The target was a phage tail assembly protein from Oligoflexus sp., or possibly one domain of it. Its site was a largely helical surface, with hydrophobic side chains bordered by charged ones, next to a lysine-rich C-terminal tail.

Target sequence: MEIKLKWPFEHEGTRYESIKVPDYIQVGHRRIYAKSKDLEKEDAGITLCAALCEIPEAAFDRLSLDDFEKLTGAVRDLFNSAGQKKQKSQPKKETSRGS

Starting design, a 94-residue minibinder: GELVVTFYDGQASIRFEGLKPNETVSADPKNRRIVRRDPDTGEEDILVVDDDNVLTVTFTEADGSVRTDTRQLSEAELVTVEMNILFIRFMSNN

The predicted pose of the binder on its target:
């Protein structure tokens, strides 16, 4: 999925007009966890999002707040869709309370 | 509220359904642990991944009864669980 930036920017000679968020989580993404698990909350989150989007953290720091919120929303959708059938939404009871 | 884990196509999703404003969610990536607690009822959901990569979710009901679900995680499921723990901490209020 590609997020078009409301406020494009340049960083070290690269112009960023959109940011790609992966459509699925890959085995290689486990390196992000190893790198991030001991960082403070905010640093870990920035490291996570920048690594998922394959951009330098310093470039990630140049995002507007509006574009940051769009990007974190897309990352939330990525994690919410993992482990779910994409064709339609269904309630799952495997780990929920029974009634 | 309730902590919900679903598994499909070798990946996992961790979500919270029906959280009340006064419930707390804490995530600890270092210990691969998530806790949801309802201070009004005493209900508590605890997710842990152990050193053998077994995921356990323990639900403590308002009456004190306990239910536990376990699952040996595949590599892909483990990656998605670990990433979920990181992201949940990043978006939490603590």
């Amino acid at each position: 999925m590609e997020i078009k930036l409301k406020w494009p920017f340049e960083h070290e000679g690269t112009r960023y007009e959109s940011i790609k968020v992966p459509d699925y989580i890959q085995v290689g993404h486990r390196r992000i966890y190893a790198k991030s698990k001991d960082l403070e909350k905010e640093d870990a989150g920035i490291t996570l999002c920048a690594a998922l989007c394959e951009i330098p953290e310093a470039a990630f720091d140049r995002l507007s707040l509006d574009d940051f919120e769009k990007l974190t929303g897309a990352v939330r959708d990525l994690f919410n869709s993992a482990g779910q059938k994409k064709q339609k939404s269904q309630p799952k009871k495997e780990t929920s309370r029974g009634s | 509220g309730e902590l919900v884990v679903t598994f499909y196509d070798g990946q996992a999703s961790i979500r919270f359904e029906g959280l009340k404003p006064n419930e707390t969610v804490s995530a600890d990536p270092k210990n691969r642990r998530i806790v949801r607690r309802d201070p009004d009822t005493g209900e508590e959901d605890i997710l842990v991944v152990d050193d053998d990569n077994v995921l356990t979710v323990t639900f403590t009901e308002a009456d004190g009864s306990v239910r536990t679900d376990t699952r040996q995680l595949s590599e892909a499921e483990l990656v998605t669980v670990e990433m979920n723990i990181l992201f949940i901490r990043f978006m939490s209020n603590n």

At the start, the binder's helix lay against the target's helices, while its first two strands hydrogen-bonded to the target backbone, notably around G83. All structures and changes in binding described here came from computation, not experiment. Each variant was built on and compared with the best design so far, called the parent.

The first variant changed M to W at position 83, in the binder's helix, and was predicted to bind more weakly. The methionine had nestled among target H29, I32, L48, L52 and F79. The variant had no reliable pose, but a rigid indole was probably too bulky for a pocket that a flexible chain had filled.

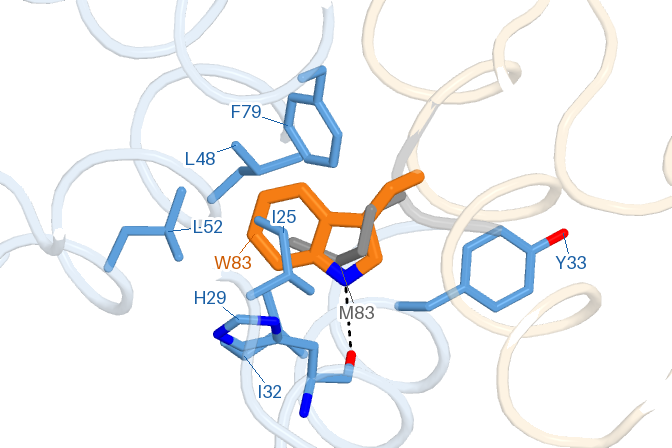
M to W at position 83 near target H29, I32, L48, L52 and F79, with the old side chain gray, the new one orange and the target's residues blue. Throughout, dashed lines are the polar contacts of just the one model drawn; the text goes by what most predictions agree on, which may be fewer bonds.

Changing Y to L at position 8, E to D at position 82 and F to I at position 90 also weakened predicted binding. Binder Y8 had rested on target G83 to K85, E82 had formed a salt bridge with target R30, and F90 had touched target G45 and F68. Each replacement had less reach, but no pose was trustworthy and no single edit could be blamed.

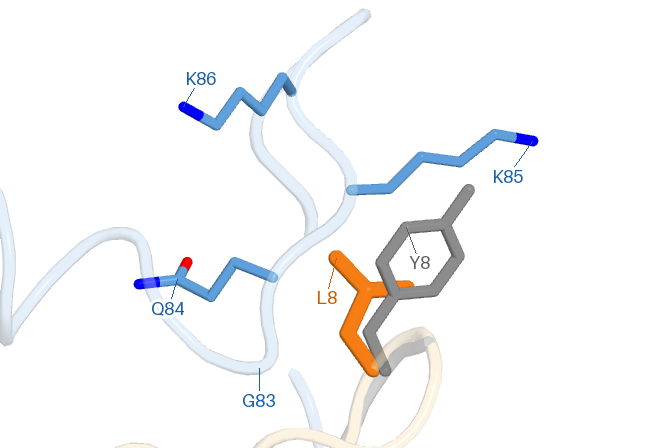
Y to L at position 8, laid onto the parent's pose, with target G83, Q84, K85 and K86.

The edit F to W at position 87, in the helix, was predicted to improve binding. Tryptophan kept phenylalanine's contacts with target L48, V75, R76 and F79 and also reached T72, so this hydrophobic patch apparently had room for a larger ring. The variant became the parent.

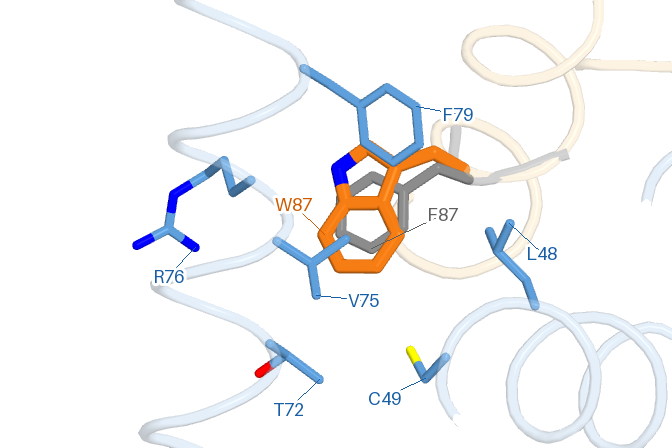
F to W at position 87, with target L48, T72, V75, R76 and F79.

With F to M at position 7 and K to R at position 30, predicted affinity was about the same. The arginine, in a binder loop, formed a salt bridge with target D38, while position 7, in the first strand, lost its backbone hydrogen bond to target G83. Gain and loss may have cancelled, and neither edit was kept.

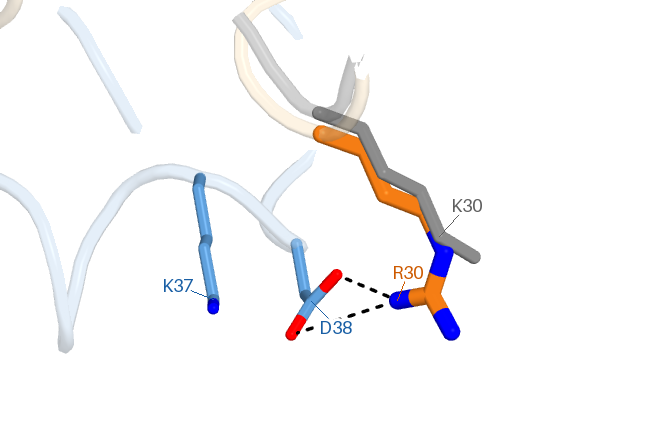
K to R at position 30, with target K37 and D38.

Pairing V to N at position 4 with F to S at position 7 left predicted binding essentially unchanged. Neither new residue held a steady target contact, and binder positions 7 and 8 both lost their backbone bonds to target G83. Those bonds seemed dispensable here, but the parent stayed.

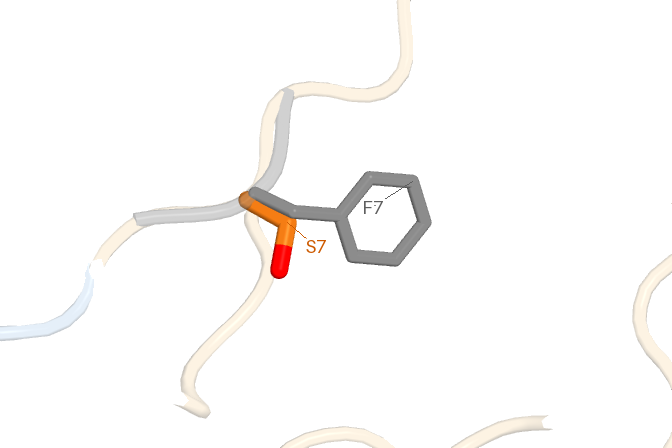
F to S at position 7, with the parent laid onto the new pose and no target residue close enough to draw.

A variant with F to R at position 7 and Q to S at position 11 was predicted to bind more weakly. Binder Q11, in the second strand, had hydrogen-bonded to the backbone of target I25, which serine might not reach. Arginine also brought positive charge near the target's basic tail. Without a dependable pose, either explanation remained possible.

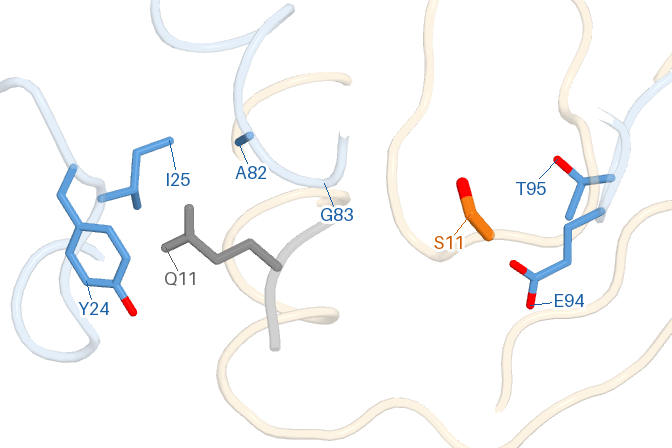
Q to S at position 11, laid onto the parent's pose, with target Y24, I25, A82 and G83.

Predicted affinity was far lower after R to I at position 32, D to L at position 45 and L to A at position 86, and no convincing pose emerged. Binder R32 had leaned on target Y33, D45 had made no steady contact, and L86 had covered target Y33 and S36. Shortening the leucine plausibly left a gap under the helix, although the edits were not separated.

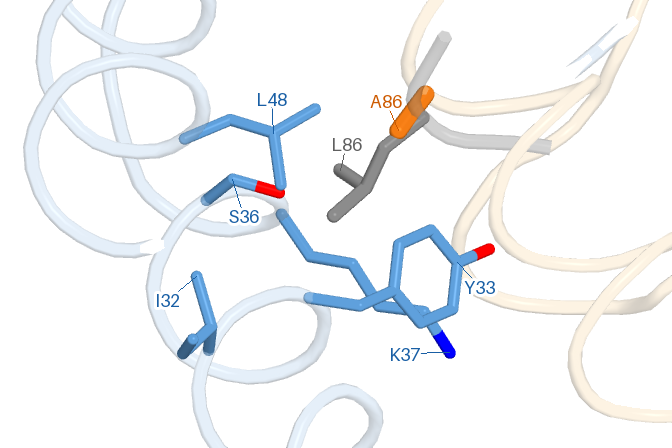
L to A at position 86, with target I32, Y33, S36 and L48.

On its own, F to T at position 90 made little difference to predicted binding. Threonine, late in the helix, kept target G45 but lost F68. Binder L86 gained target L48 and binder R89 bonded to the backbone of target S36, while the first strand lost its hydrogen bonds to target G83. The apparent trade was not carried forward.

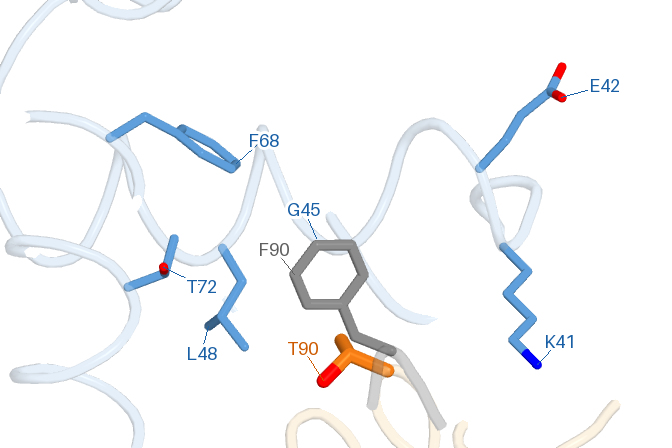
F to T at position 90, with target K41, G45, L48 and F68.

Combining G to P at position 1, V to I at position 4 and E to D at position 75 left predicted affinity about level, and the parent was retained. Position 1 stayed clear of the target, isoleucine reached target Q90, and aspartate lost glutamate's contact with target V27. These contacts looked peripheral.

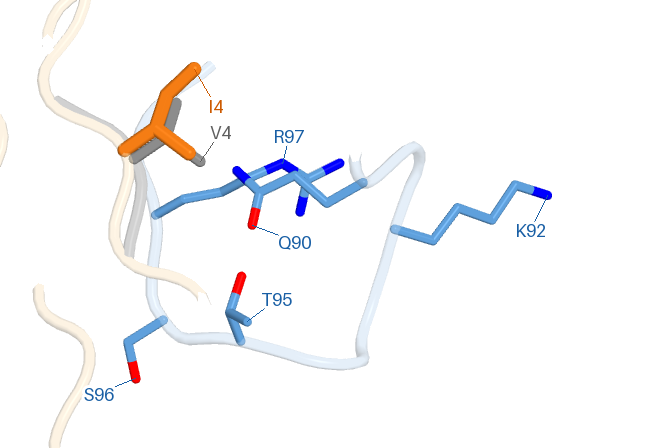
V to I at position 4, with target Q90, K92 and S96.

Predicted binding was similarly unmoved by R to K at position 32, in the binder's fourth strand. Lysine still rested on target Y33 and avoided arginine's close approach to the like-charged target R30. That repulsion was probably minor, and the edit was set aside.

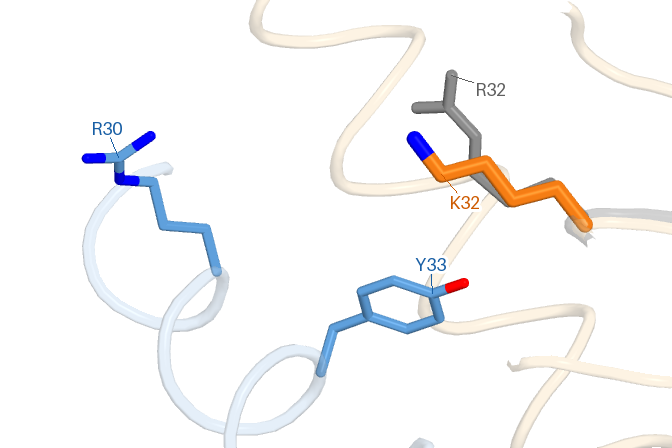
R to K at position 32, with target R30 and Y33.

The edit L to D at position 78 was predicted to impair binding severely. This helix leucine had lain against target R30. An acid might seem a natural partner for arginine, but the variant had no reliable pose. The leucine probably supplied nonpolar packing, against the arginine's stem or within the binder, that aspartate could not.

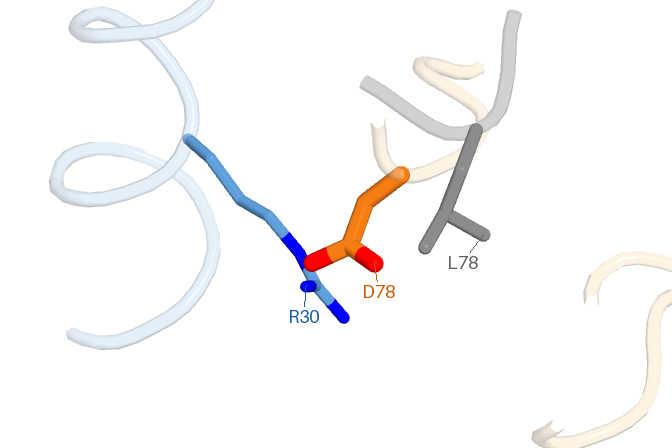
L to D at position 78, laid onto the parent's pose, with target R30.

Changing F to Y at position 59 had no clear effect on predicted affinity. Neither ring, in the binder's sixth strand, touched the target steadily, so the added hydroxyl apparently found no partner there. It was not kept.

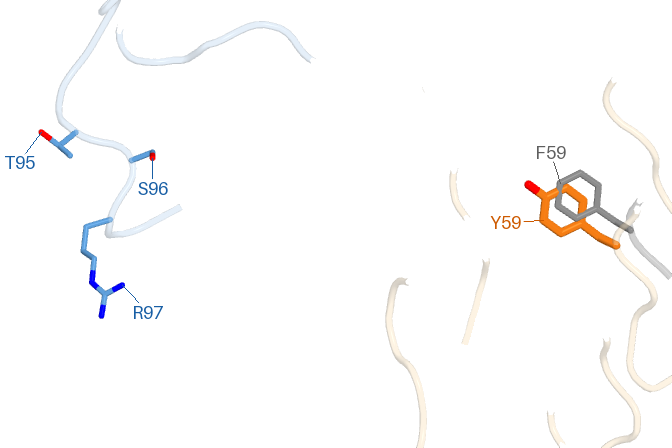
F to Y at position 59, with target T95, S96 and R97.

With F to K at position 7 alone, predicted binding was weaker. The parent had bonded to target G83 through its backbone here, and the variant's pose was uncertain. Variants carrying methionine or serine had been tolerated, whereas both basic substitutions fared worse. This suggested a problem with positive charge, perhaps repulsion from the target's tail.

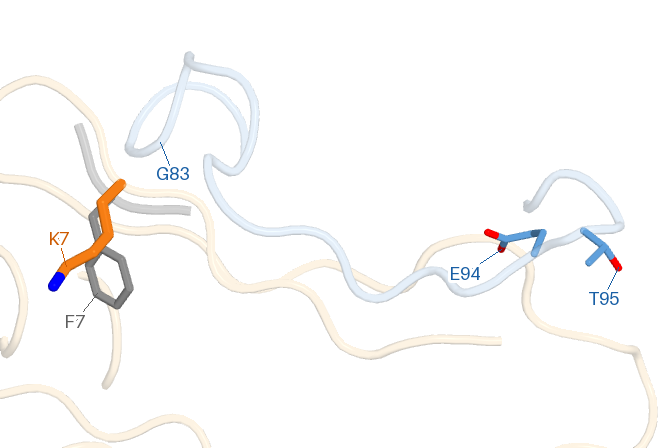
F to K at position 7, with target G83, E94 and T95.

Together, T to A at position 80 and R to Y at position 89, both in the helix, were predicted to improve binding. Alanine kept the contact with target I25. Tyrosine preserved the hydrogen bond to the backbone of target L39 and extended the packing from K41 to E40 and A44. A neutral ring may have suited a lysine neighbor better than arginine did, though neither edit was tested alone. Binder F90 also lost touch with target F68. Both edits passed into the new parent.

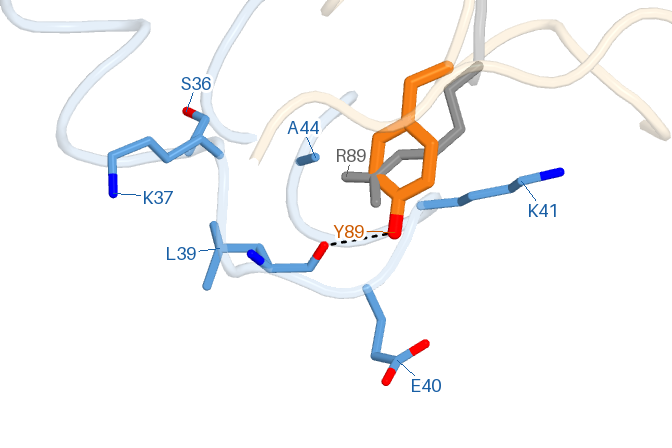
R to Y at position 89, with target L39, E40, K41 and A44.

Predicted affinity fell with R to A at position 71, in the binder's seventh strand. The arginine had made no steady target contact, and alanine only grazed target S89. However, the pose shifted, and binder T6 and S13 lost hydrogen bonds to the backbone of target G83 and N80, respectively. The effect was presumably indirect.

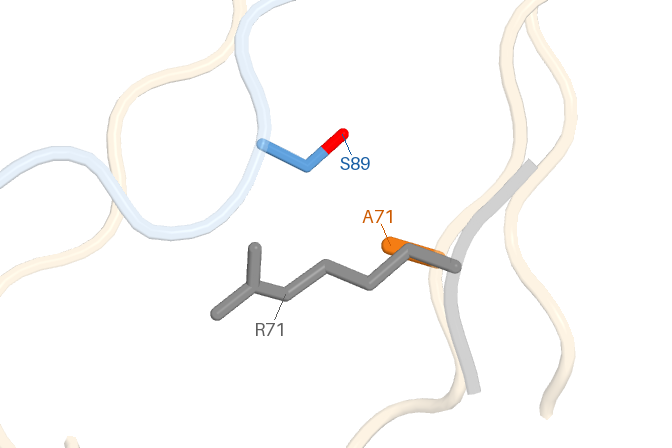
R to A at position 71, with target S89.

The variant with S to N at position 13, in the second strand, was predicted to bind more weakly. Serine had hydrogen-bonded to the target backbone at F79, N80, A82 and G83. Asparagine bonded only to F79 and N80, suggesting that a compact hydroxyl fitted this stretch better than a longer amide.

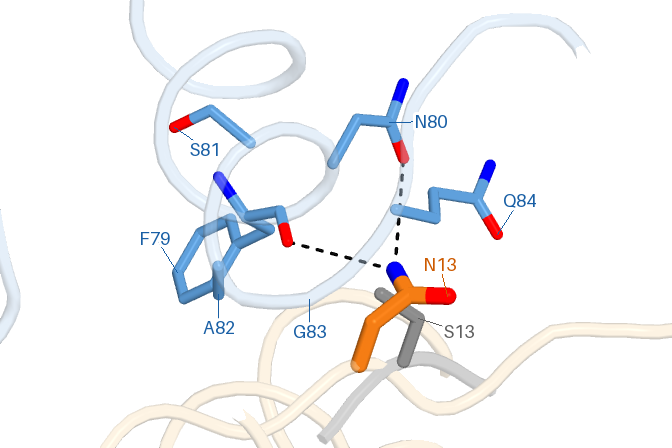
S to N at position 13, with target F79, N80, A82 and G83.

Predicted binding was stronger with E to R at position 17, K to S at position 20 and V to A at position 79. In the second strand, arginine formed a salt bridge with target E94 where glutamate had made no steady contact. Loop position 20 stayed away from the target, and alanine in the helix kept target R30 while giving up V27 and H29. The pose shifted, bringing binder E2 against target R97 and binder V4 against target E94 and S96. Better engagement of the tail was a plausible cause, but no edit was isolated. All three were carried forward.

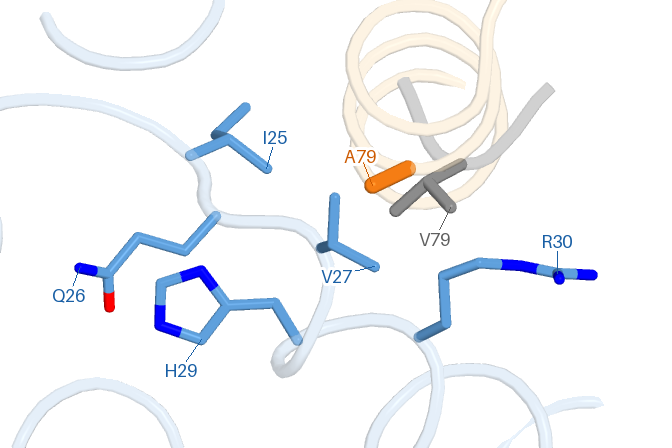
V to A at position 79, with target V27, H29 and R30.

On this parent, F to T at position 90 was predicted to bind far more tightly, and the edit was kept. Phenylalanine by then touched only target G45, whereas threonine met both A44 and G45. The same edit had been neutral earlier, when it cost the contact with target F68 and the strand's bonds to target G83. A small side chain may have seated better once the surrounding residues had changed, though the contacts did not explain so large a gain.

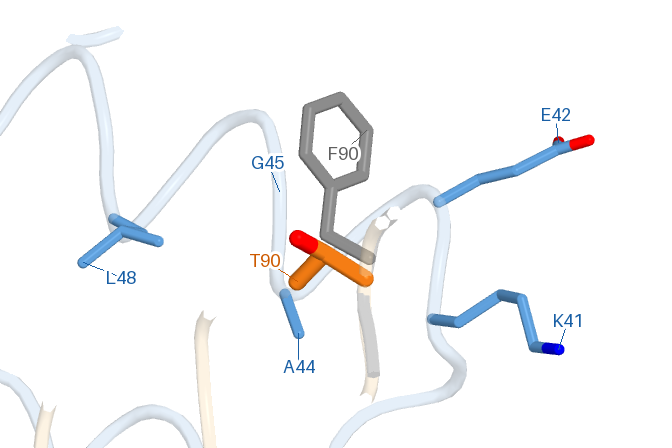
F to T at position 90, with target K41, A44, G45 and L48.

With L to Y at position 78, predicted affinity was much lower. Tyrosine still touched target R30, but binder M83 lost target L48, hinting that the ring disturbed the seating of the helix. Since aspartate had also fared badly, the position seemed to need leucine's shape as well as its nonpolar character.

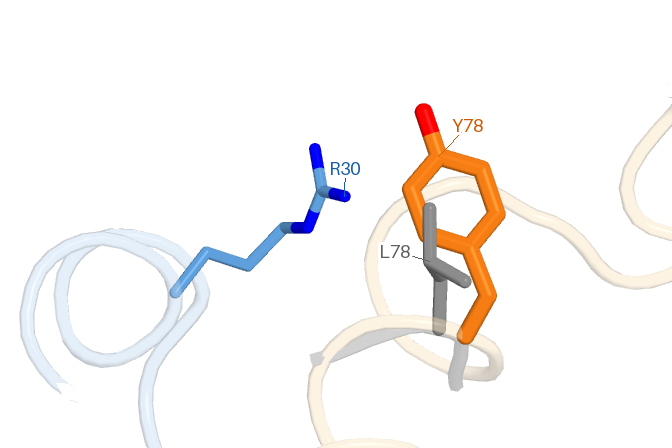
L to Y at position 78, with target R30.

The best design overall carried R17, S20, A79, A80, W87, Y89 and T90. It had a confidently modelled interface and was predicted to bind far more tightly than the starting design.

Final design: GELVVTFYDGQASIRFRGLSPNETVSADPKNRRIVRRDPDTGEEDILVVDDDNVLTVTFTEADGSVRTDTRQLSEAELAAVEMNILWIYTMSNN

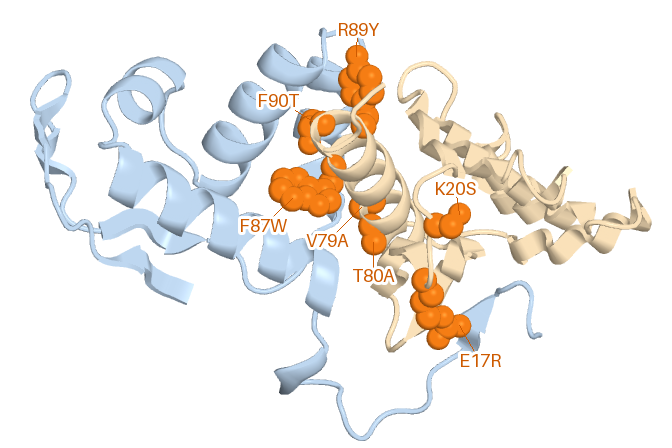
The whole final complex, with the target pale blue, the binder pale orange and the side chains that differ from the start as orange spheres.

Overall, the predictions favored a binder helix with side chains closely matched in size to the target's surface. That meant flexible M83 in the pocket around target I32, L48 and L52, large W87 over target V75, R76 and F79, and L78 against target R30. In the later background, it also meant small T90 over target A44 and G45. Binder E82 paired with target R30 and L86 covered target Y33, though both were only edited alongside other positions. Likewise, A79, A80 and the aromatic Y89 beside target K41 had support only in combination.

Beyond the helix, the predictions favored a small hydroxyl at binder position 13 and keeping binder R71. In the final model, the first strand paired with the target's tail at K93 and T95. Binder R15 and R17 met target E94, and binder E43, D45 and E61 surrounded target R97, although none of these pairings was tested singly. The substitutions to avoid were tryptophan at position 83, aspartate or tyrosine at 78, asparagine at 13, alanine at 71 and a positive charge at 7.